A lone tryptophan sits among the methionines, valines and leucines of one surface of dephospho-CoA kinase from Thermodesulfobacteriota, with histidines and charged residues nearby. This surface is the target of a 70-residue minibinder. All structures here are generated by computation, and the effects on binding are predicted from those models rather than measured.

Target sequence: MLNVGLTGGIASGKSTVAAMFQNKGAYVIDLDELAHFVEEPDRPAWKAIVEHFGPDILNEDRTINRVELGSIVFKDHERLSLLNSIVHPAVVEEWSQRIEDIYKIDPCAIVISDVPLLIEAGMRHMVDVVILVHVSSREQIQRLMNRNKCSWEEAACRLESQMPIDAKIPYADIVIENRDSQEVTRRIVDDVWEDLIQRERKHRLNS

Starting binder: MDEFELFKLMVEKIAENKLKKAKKEGNLEEAKKKLKEKFIKGAKEIAKDEGEAEEILLGFRPEIADEVFK

Modelled complex:
Amino acid sequence: MLNVGLTGGIASGKSTVAAMFQNKGAYVIDLDELAHFVEEPDRPAWKAIVEHFGPDILNEDRTINRVELGSIVFKDHERLSLLNSIVHPAVVEEWSQRIEDIYKIDPCAIVISDVPLLIEAGMRHMVDVVILVHVSSREQIQRLMNRNKCSWEEAACRLESQMPIDAKIPYADIVIENRDSQEVTRRIVDDVWEDLIQRERKHRLNS
Amino acid sequence: MDEFELFKLMVEKIAENKLKKAKKEGNLEEAKKKLKEKFIKGAKEIAKDEGEAEEILLGFRPEIADEVFK
């Protein structure tokens, strides 16, 4: 098994690259998807959230109204901290369980965890391979303006909250340039996939 | 900051799983050494100085910190 950390920057196209790897046979784990999963009705985290925030944060189908919950915690650091203290441990347990389950069915699996702040959090040494999905900061700004219908200044402000994407390059084992068409990116992903297969084989045989 | 705490929990979970496996396989001391090196490297990469790096390392759960840094 090879444990791959997939990271990038705001609007770098990390999800597109993750989908391309999944189509090649990678097992992709998205932490945002795990957060939604652990909050599904009647799961332990859902029960704890409803207990602390009350049932008024629920939709008719008993799913959590994420807009309502978000508005409650946005201005209340203590309530945000409480929410995270419920959700984060549940996400980590689910993430660990999914890796274990993958290993049981495919001991040679290439597992890709989508970890936005992998480098900033000092996690890069805890994975086997770090892949950076890269575009220029100018392209990040342009994509964010188009997607969010916001000004250049607003987009640039959002990028300033994170490490500059070019500063991440020295920390990556593999850099995937996602500046051109999806077809060009797919050809790069095809080549990287063959490299990952060889790295998994070497990693498994050396353990 | 909240994302930072999530990733600390992930690091702790990886360490816990590796130590559990190493204990069963009889190579616990080698696994502790490798984990210690990884934790120190990670802390130094995100800390502004050695003092902050020490605070990060001391912030791990006692059962993990005792196993890794004992």

In the starting model, binder helix 1 runs past the target's tryptophan, W95, and its neighbours H88 and M123, while helix 2 lies along target residues A121 to M126 and reaches Y171. Each candidate is made from the incumbent, the best design so far, and compared with it. All edits are to the binder.

## Candidate 1: position 39

F39->H is predicted to diminish binding. The helix 2 residue still touches target M126, and binder I46 gains a contact with target E120. A smaller, more polar ring is probably a poorer partner for methionine, so the starting design remains the incumbent.

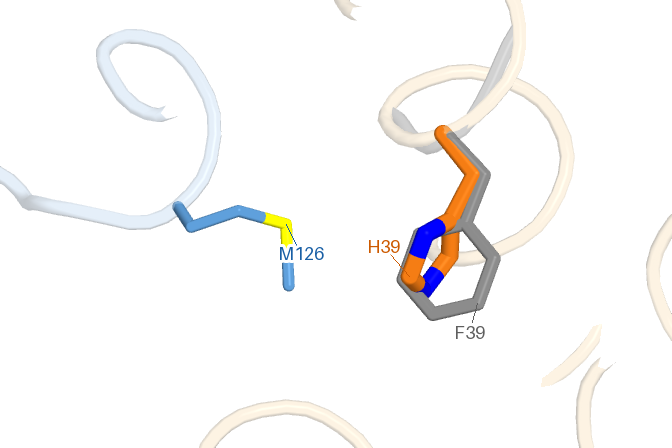
F39->H beside target M126, with the old side chain gray, the new one orange and target residues blue. In every panel, a dashed line is a polar contact in that particular model; some don't hold up in repeat predictions, and the text doesn't count them.

## Candidate 2: positions 3 and 45

E3->W/E45->H falls far behind in the prediction, with no reliable placement on the target. In the incumbent, E3 of helix 1 touches target L117. E45 of helix 2 forms a salt bridge with target R124, hydrogen-bonds to H125 and rests against Y171. Losing that negative charge is a plausible cause, though the bulky tryptophan may contribute.

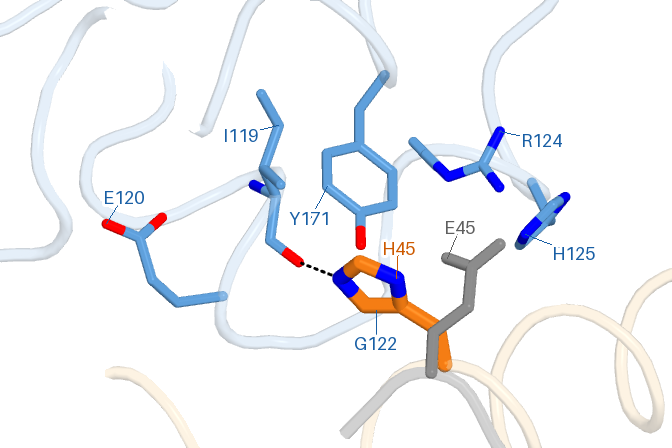
E45->H near target R124, H125 and Y171.

## Candidate 3: position 46

With I46->Y, predicted affinity decreases sharply. The isoleucine, on helix 2, touches target A121, and tyrosine reaches both A121 and E120. The wider contact does not explain the loss, although a large ring may fit awkwardly against this turn of the target.

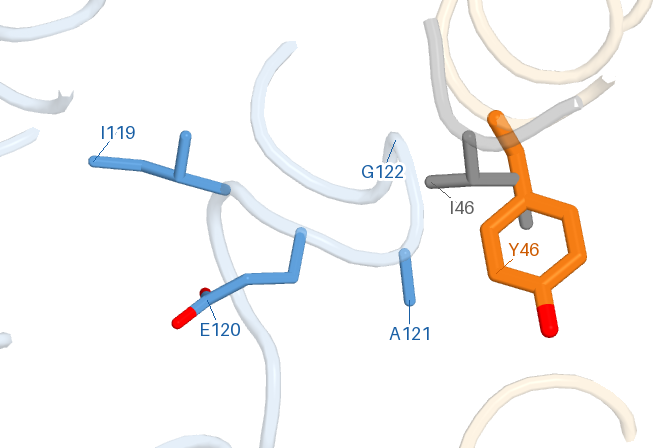
I46->Y beside target E120 and A121.

## Candidate 4: positions 4 and 35

F4->K/L35->I underperforms in silico. F4 on helix 1 meets target A121, and L35 on helix 2 grazes M126, but neither replacement keeps a lasting contact. Binder D2 also stops resting against target N84. Trading an aromatic ring for a charge may cost nonpolar contact, but the edits cannot be separated.

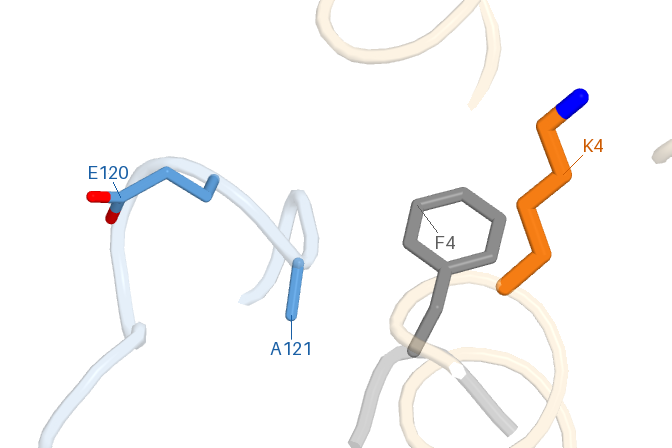
F4->K near target E120 and A121.

## Candidate 5: positions 2 and 10

D2->S/M10->W is predicted to bind much more weakly, and the model finds no convincing complex. Both positions are on helix 1, where D2 hydrogen-bonds to target N84 and M10 nestles among target L31, W95 and M123. A rigid indole may overfill a space that suits flexible methionine, though the serine could share the blame.

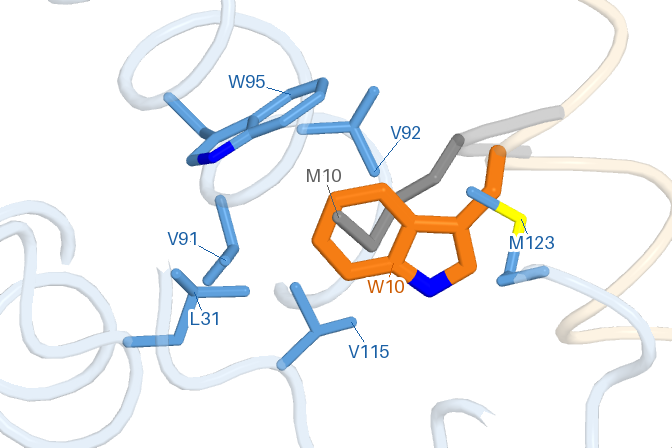
M10->W among target L31, W95, V115 and M123.

## Candidate 6: positions 35 and 45

L35->I/E45->L comes out far behind in the prediction, leaving the binder's position uncertain. L35 only brushes target M126, whereas E45 has polar bonds to target R124 and H125 that a leucine side chain cannot make. This suggests position 45, but L35->I has now appeared in two losing candidates and cannot be cleared.

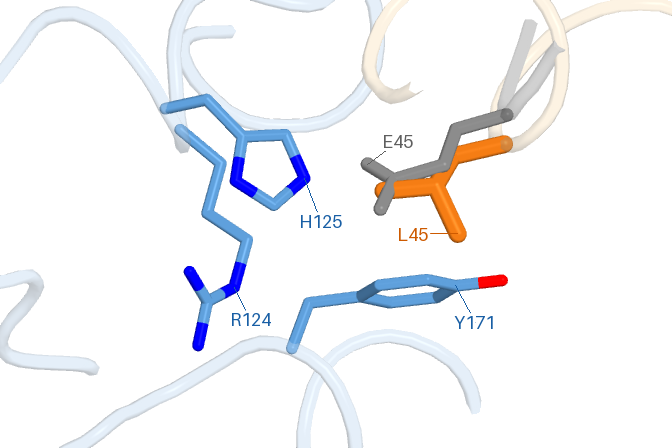
E45->L facing target R124, H125 and Y171.

## Candidate 7: positions 7 and 45

F7->P/E45->D is predicted to boost binding and becomes the incumbent. The shorter acid keeps the salt bridge to target R124, the hydrogen bond to H125 and the contact with Y171. On helix 1, F7 touches target V115, L117, A121 and M123, while proline retains only A121. Binder M10 now reaches V115, and D2 leaves target N84.

Proline usually strains a helix, but near the start of one it may be tolerated and allow a different seating. Either edit, or both, could account for the gain.

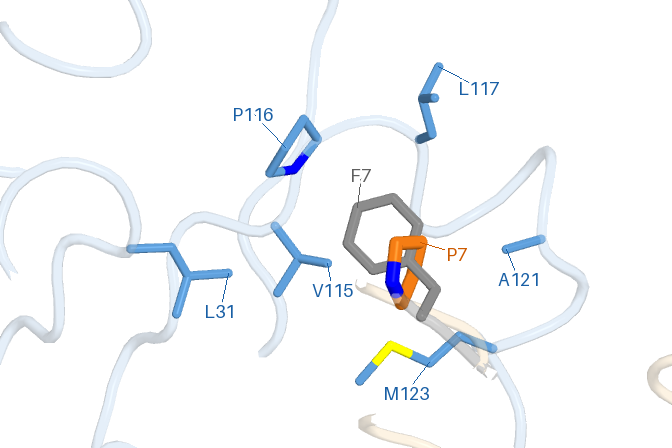
F7->P near target V115, L117, A121 and M123.

## Candidate 8: positions 4 and 8

Predicted affinity decreases steeply with F4->D/K8->R, and no dependable binding arrangement emerges. Neither helix 1 residue holds a persistent target contact in the incumbent, so lost contacts do not explain the result. It is, however, another losing candidate with a charge in place of F4.

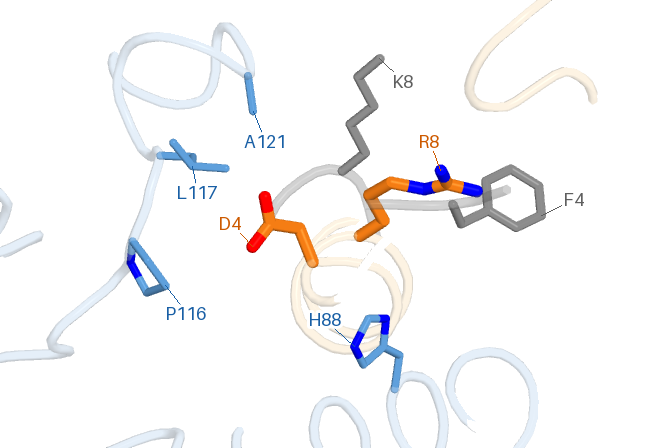
F4->D/K8->R laid onto the incumbent's pose, near target H88, L117 and A121.

## Candidate 9: positions 38 and 42

K38->L/G42->L underperforms badly in silico. On helix 2, K38 lies against target H125 and M126, while leucine keeps only H125. G42 skims target G122 and H125, and its replacement meets M126.

Other contacts shift too. Binder F39 loses M126, I11's predecessor V11 loses M123, and P7 moves from A121 to M123, while L6 gains M123 and L9 gains V92. A side chain in the space left by glycine may displace the binder, though neither edit is tested alone.

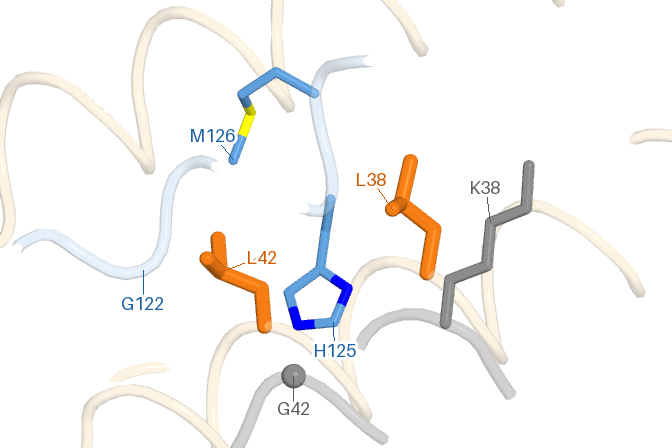
K38->L/G42->L beside target G122, H125 and M126.

## Candidate 10: positions 3 and 9

E3->V/L9->M is predicted to diminish binding greatly, with no trustworthy fit to the target. On helix 1, E3 has no stable target contact in the incumbent, while L9 rests on target H88 and P89. Methionine may fit there less snugly, or valine may unsettle the helix, but the cause is unresolved.

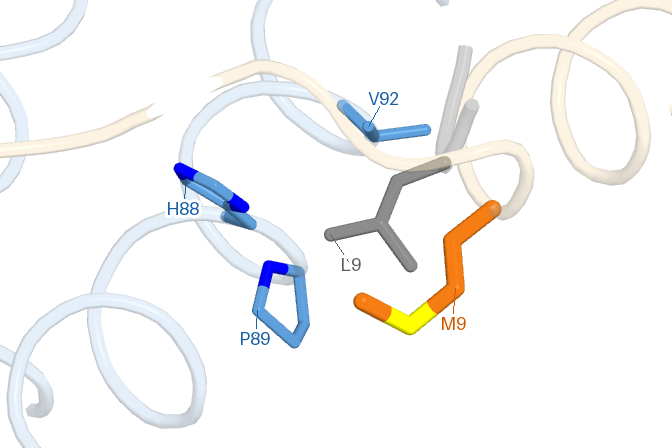
L9->M near target H88, P89 and V92.

## Candidate 11: position 34

K34->E is predicted to bind far more weakly, and the model cannot place it with confidence. This helix 2 lysine makes no sustained contact with the target, so contacts offer no explanation. The charge reversal might disturb the binder's own fold or its overall electrostatics.

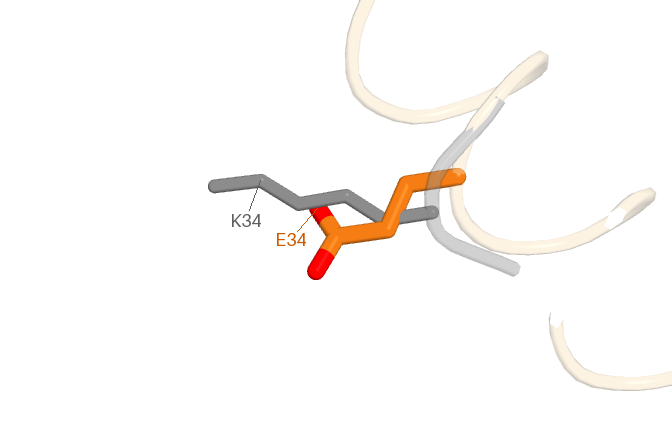
K34->E laid onto the incumbent's pose, with no target residue close enough to draw.

## Candidate 12: position 41

K41->Q leaves predicted affinity essentially unchanged, and the incumbent stays. Both side chains reach from helix 2 to target H125, suggesting that this contact needs no positive charge.

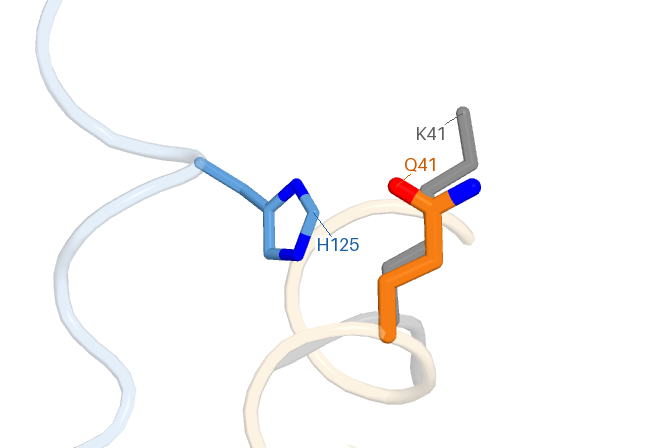
K41->Q beside target H125.

## Candidate 13: position 14

I14->F comes out behind in the prediction. Isoleucine on helix 1 touches both target W95 and M126, whereas phenylalanine keeps only M126. A new hydrogen bond from binder K38 to the backbone of target H125 does not compensate. The branched aliphatic side chain seems to fit beside the tryptophan better than a flat ring does.

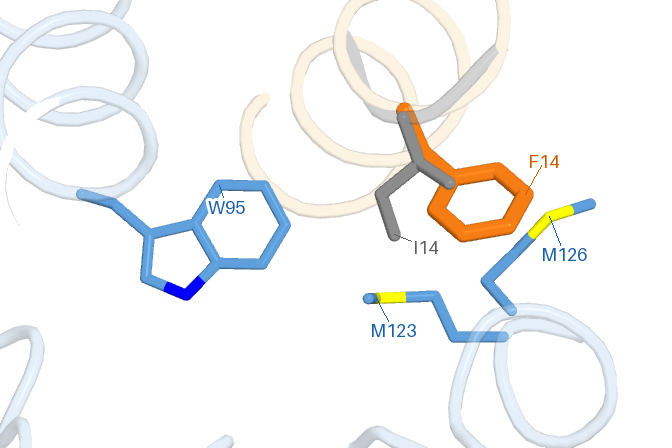
I14->F near target W95, M123 and M126.

## Candidate 14: position 11

V11->I outperforms the incumbent in silico and replaces it. The helix 1 residue keeps its contacts with target M123 and M126, and binder E5 now rests against target H88. The extra carbon probably fills the space by the methionines more fully while preserving valine's branched shape.

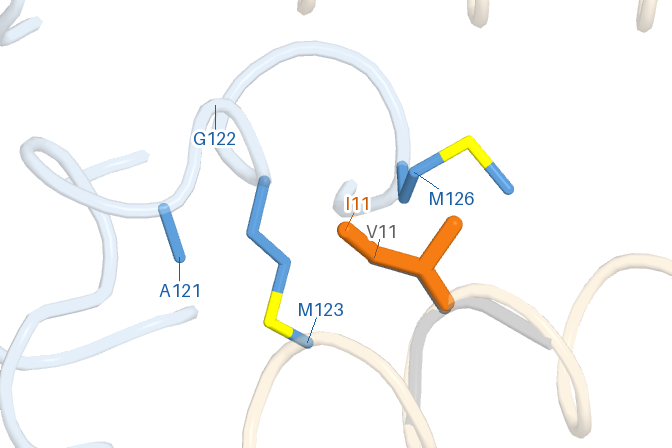
V11->I beside target M123 and M126.

## Candidate 15: positions 5 and 39

With E5->R/F39->Y, predicted affinity decreases heavily and the complex is no longer well defined. E5 on helix 1 hydrogen-bonds to target H88, and F39 on helix 2 touches M126. Arginine reverses the charge beside the histidine, while tyrosine adds polarity where F39->H also fared poorly. Either could be responsible.

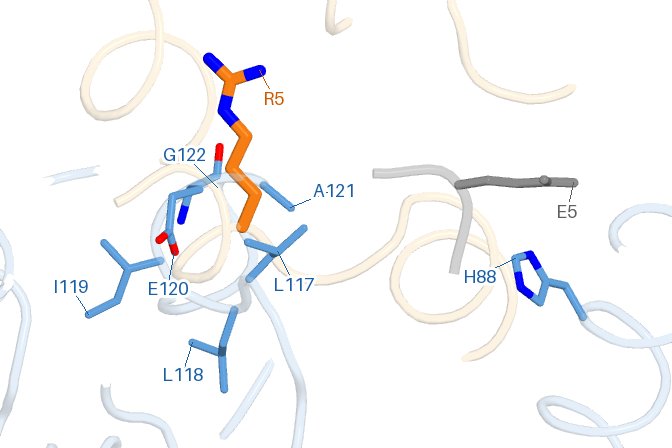
E5->R laid onto the incumbent's pose, near target H88 and L117.

## Candidate 16: position 45

D45->G is predicted to diminish binding severely, leaving no credible docked arrangement. In the incumbent, the aspartate forms a salt bridge with target R124 and a hydrogen bond with H125, and it meets Y171 through close contact and a backbone hydrogen bond. Glycine removes the side chain and may also loosen helix 2. Together with the histidine and leucine candidates, this single edit suggests that the position needs an acid.

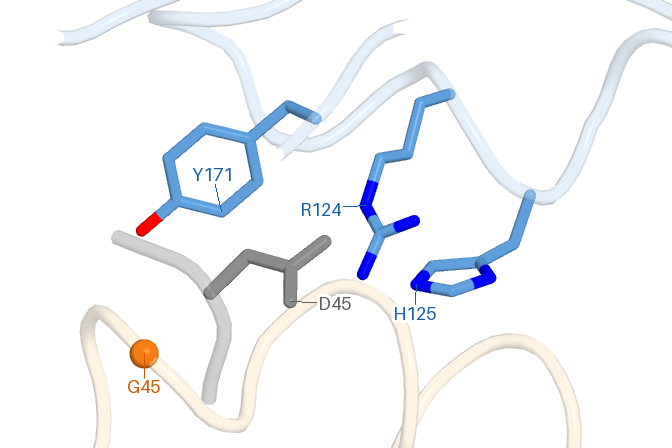
D45->G laid onto the incumbent's pose, near target R124, H125 and Y171.

## What the target asks of a binder

The best design is candidate 14, which carries F7->P/V11->I/E45->D. It has a confidently modelled interface and is predicted to bind much more tightly than the starting design.

Final binder: MDEFELPKLMIEKIAENKLKKAKKEGNLEEAKKKLKEKFIKGAKDIAKDEGEAEEILLGFRPEIADEVFK

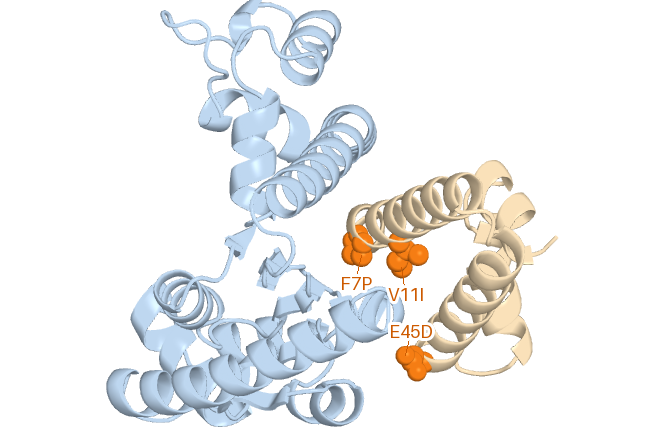
The final complex, with the target pale blue, the binder pale orange and the side chains that differ from the start as orange spheres.

The predictions favor a closely fitted nonpolar core. Binder M10, I11 and I14 cover the target patch formed by L31, W95, V115, M123 and M126, with F39 also against M126. Branched aliphatic side chains suit positions 11 and 14, and phenylalanine is preferred at 39. L6 and L9 extend the contact toward target H88. Proline at 7 belongs to the best design, though it is never tested alone.

At the rim, the predictions favor an acid at binder position 45, facing target R124 and H125. E5 pairs with target H88, and the untested K13 and N17 pair with E93 and S96, respectively. Position 41 accepts glutamine as readily as lysine.

The changes to avoid are removing the acid at 45, placing aromatic rings at 14 or 46, putting histidine at 39 and reversing the charge at 34. On the weaker evidence of paired edits, the predictions also discourage added bulk at 10 or 42 and a charge at 4.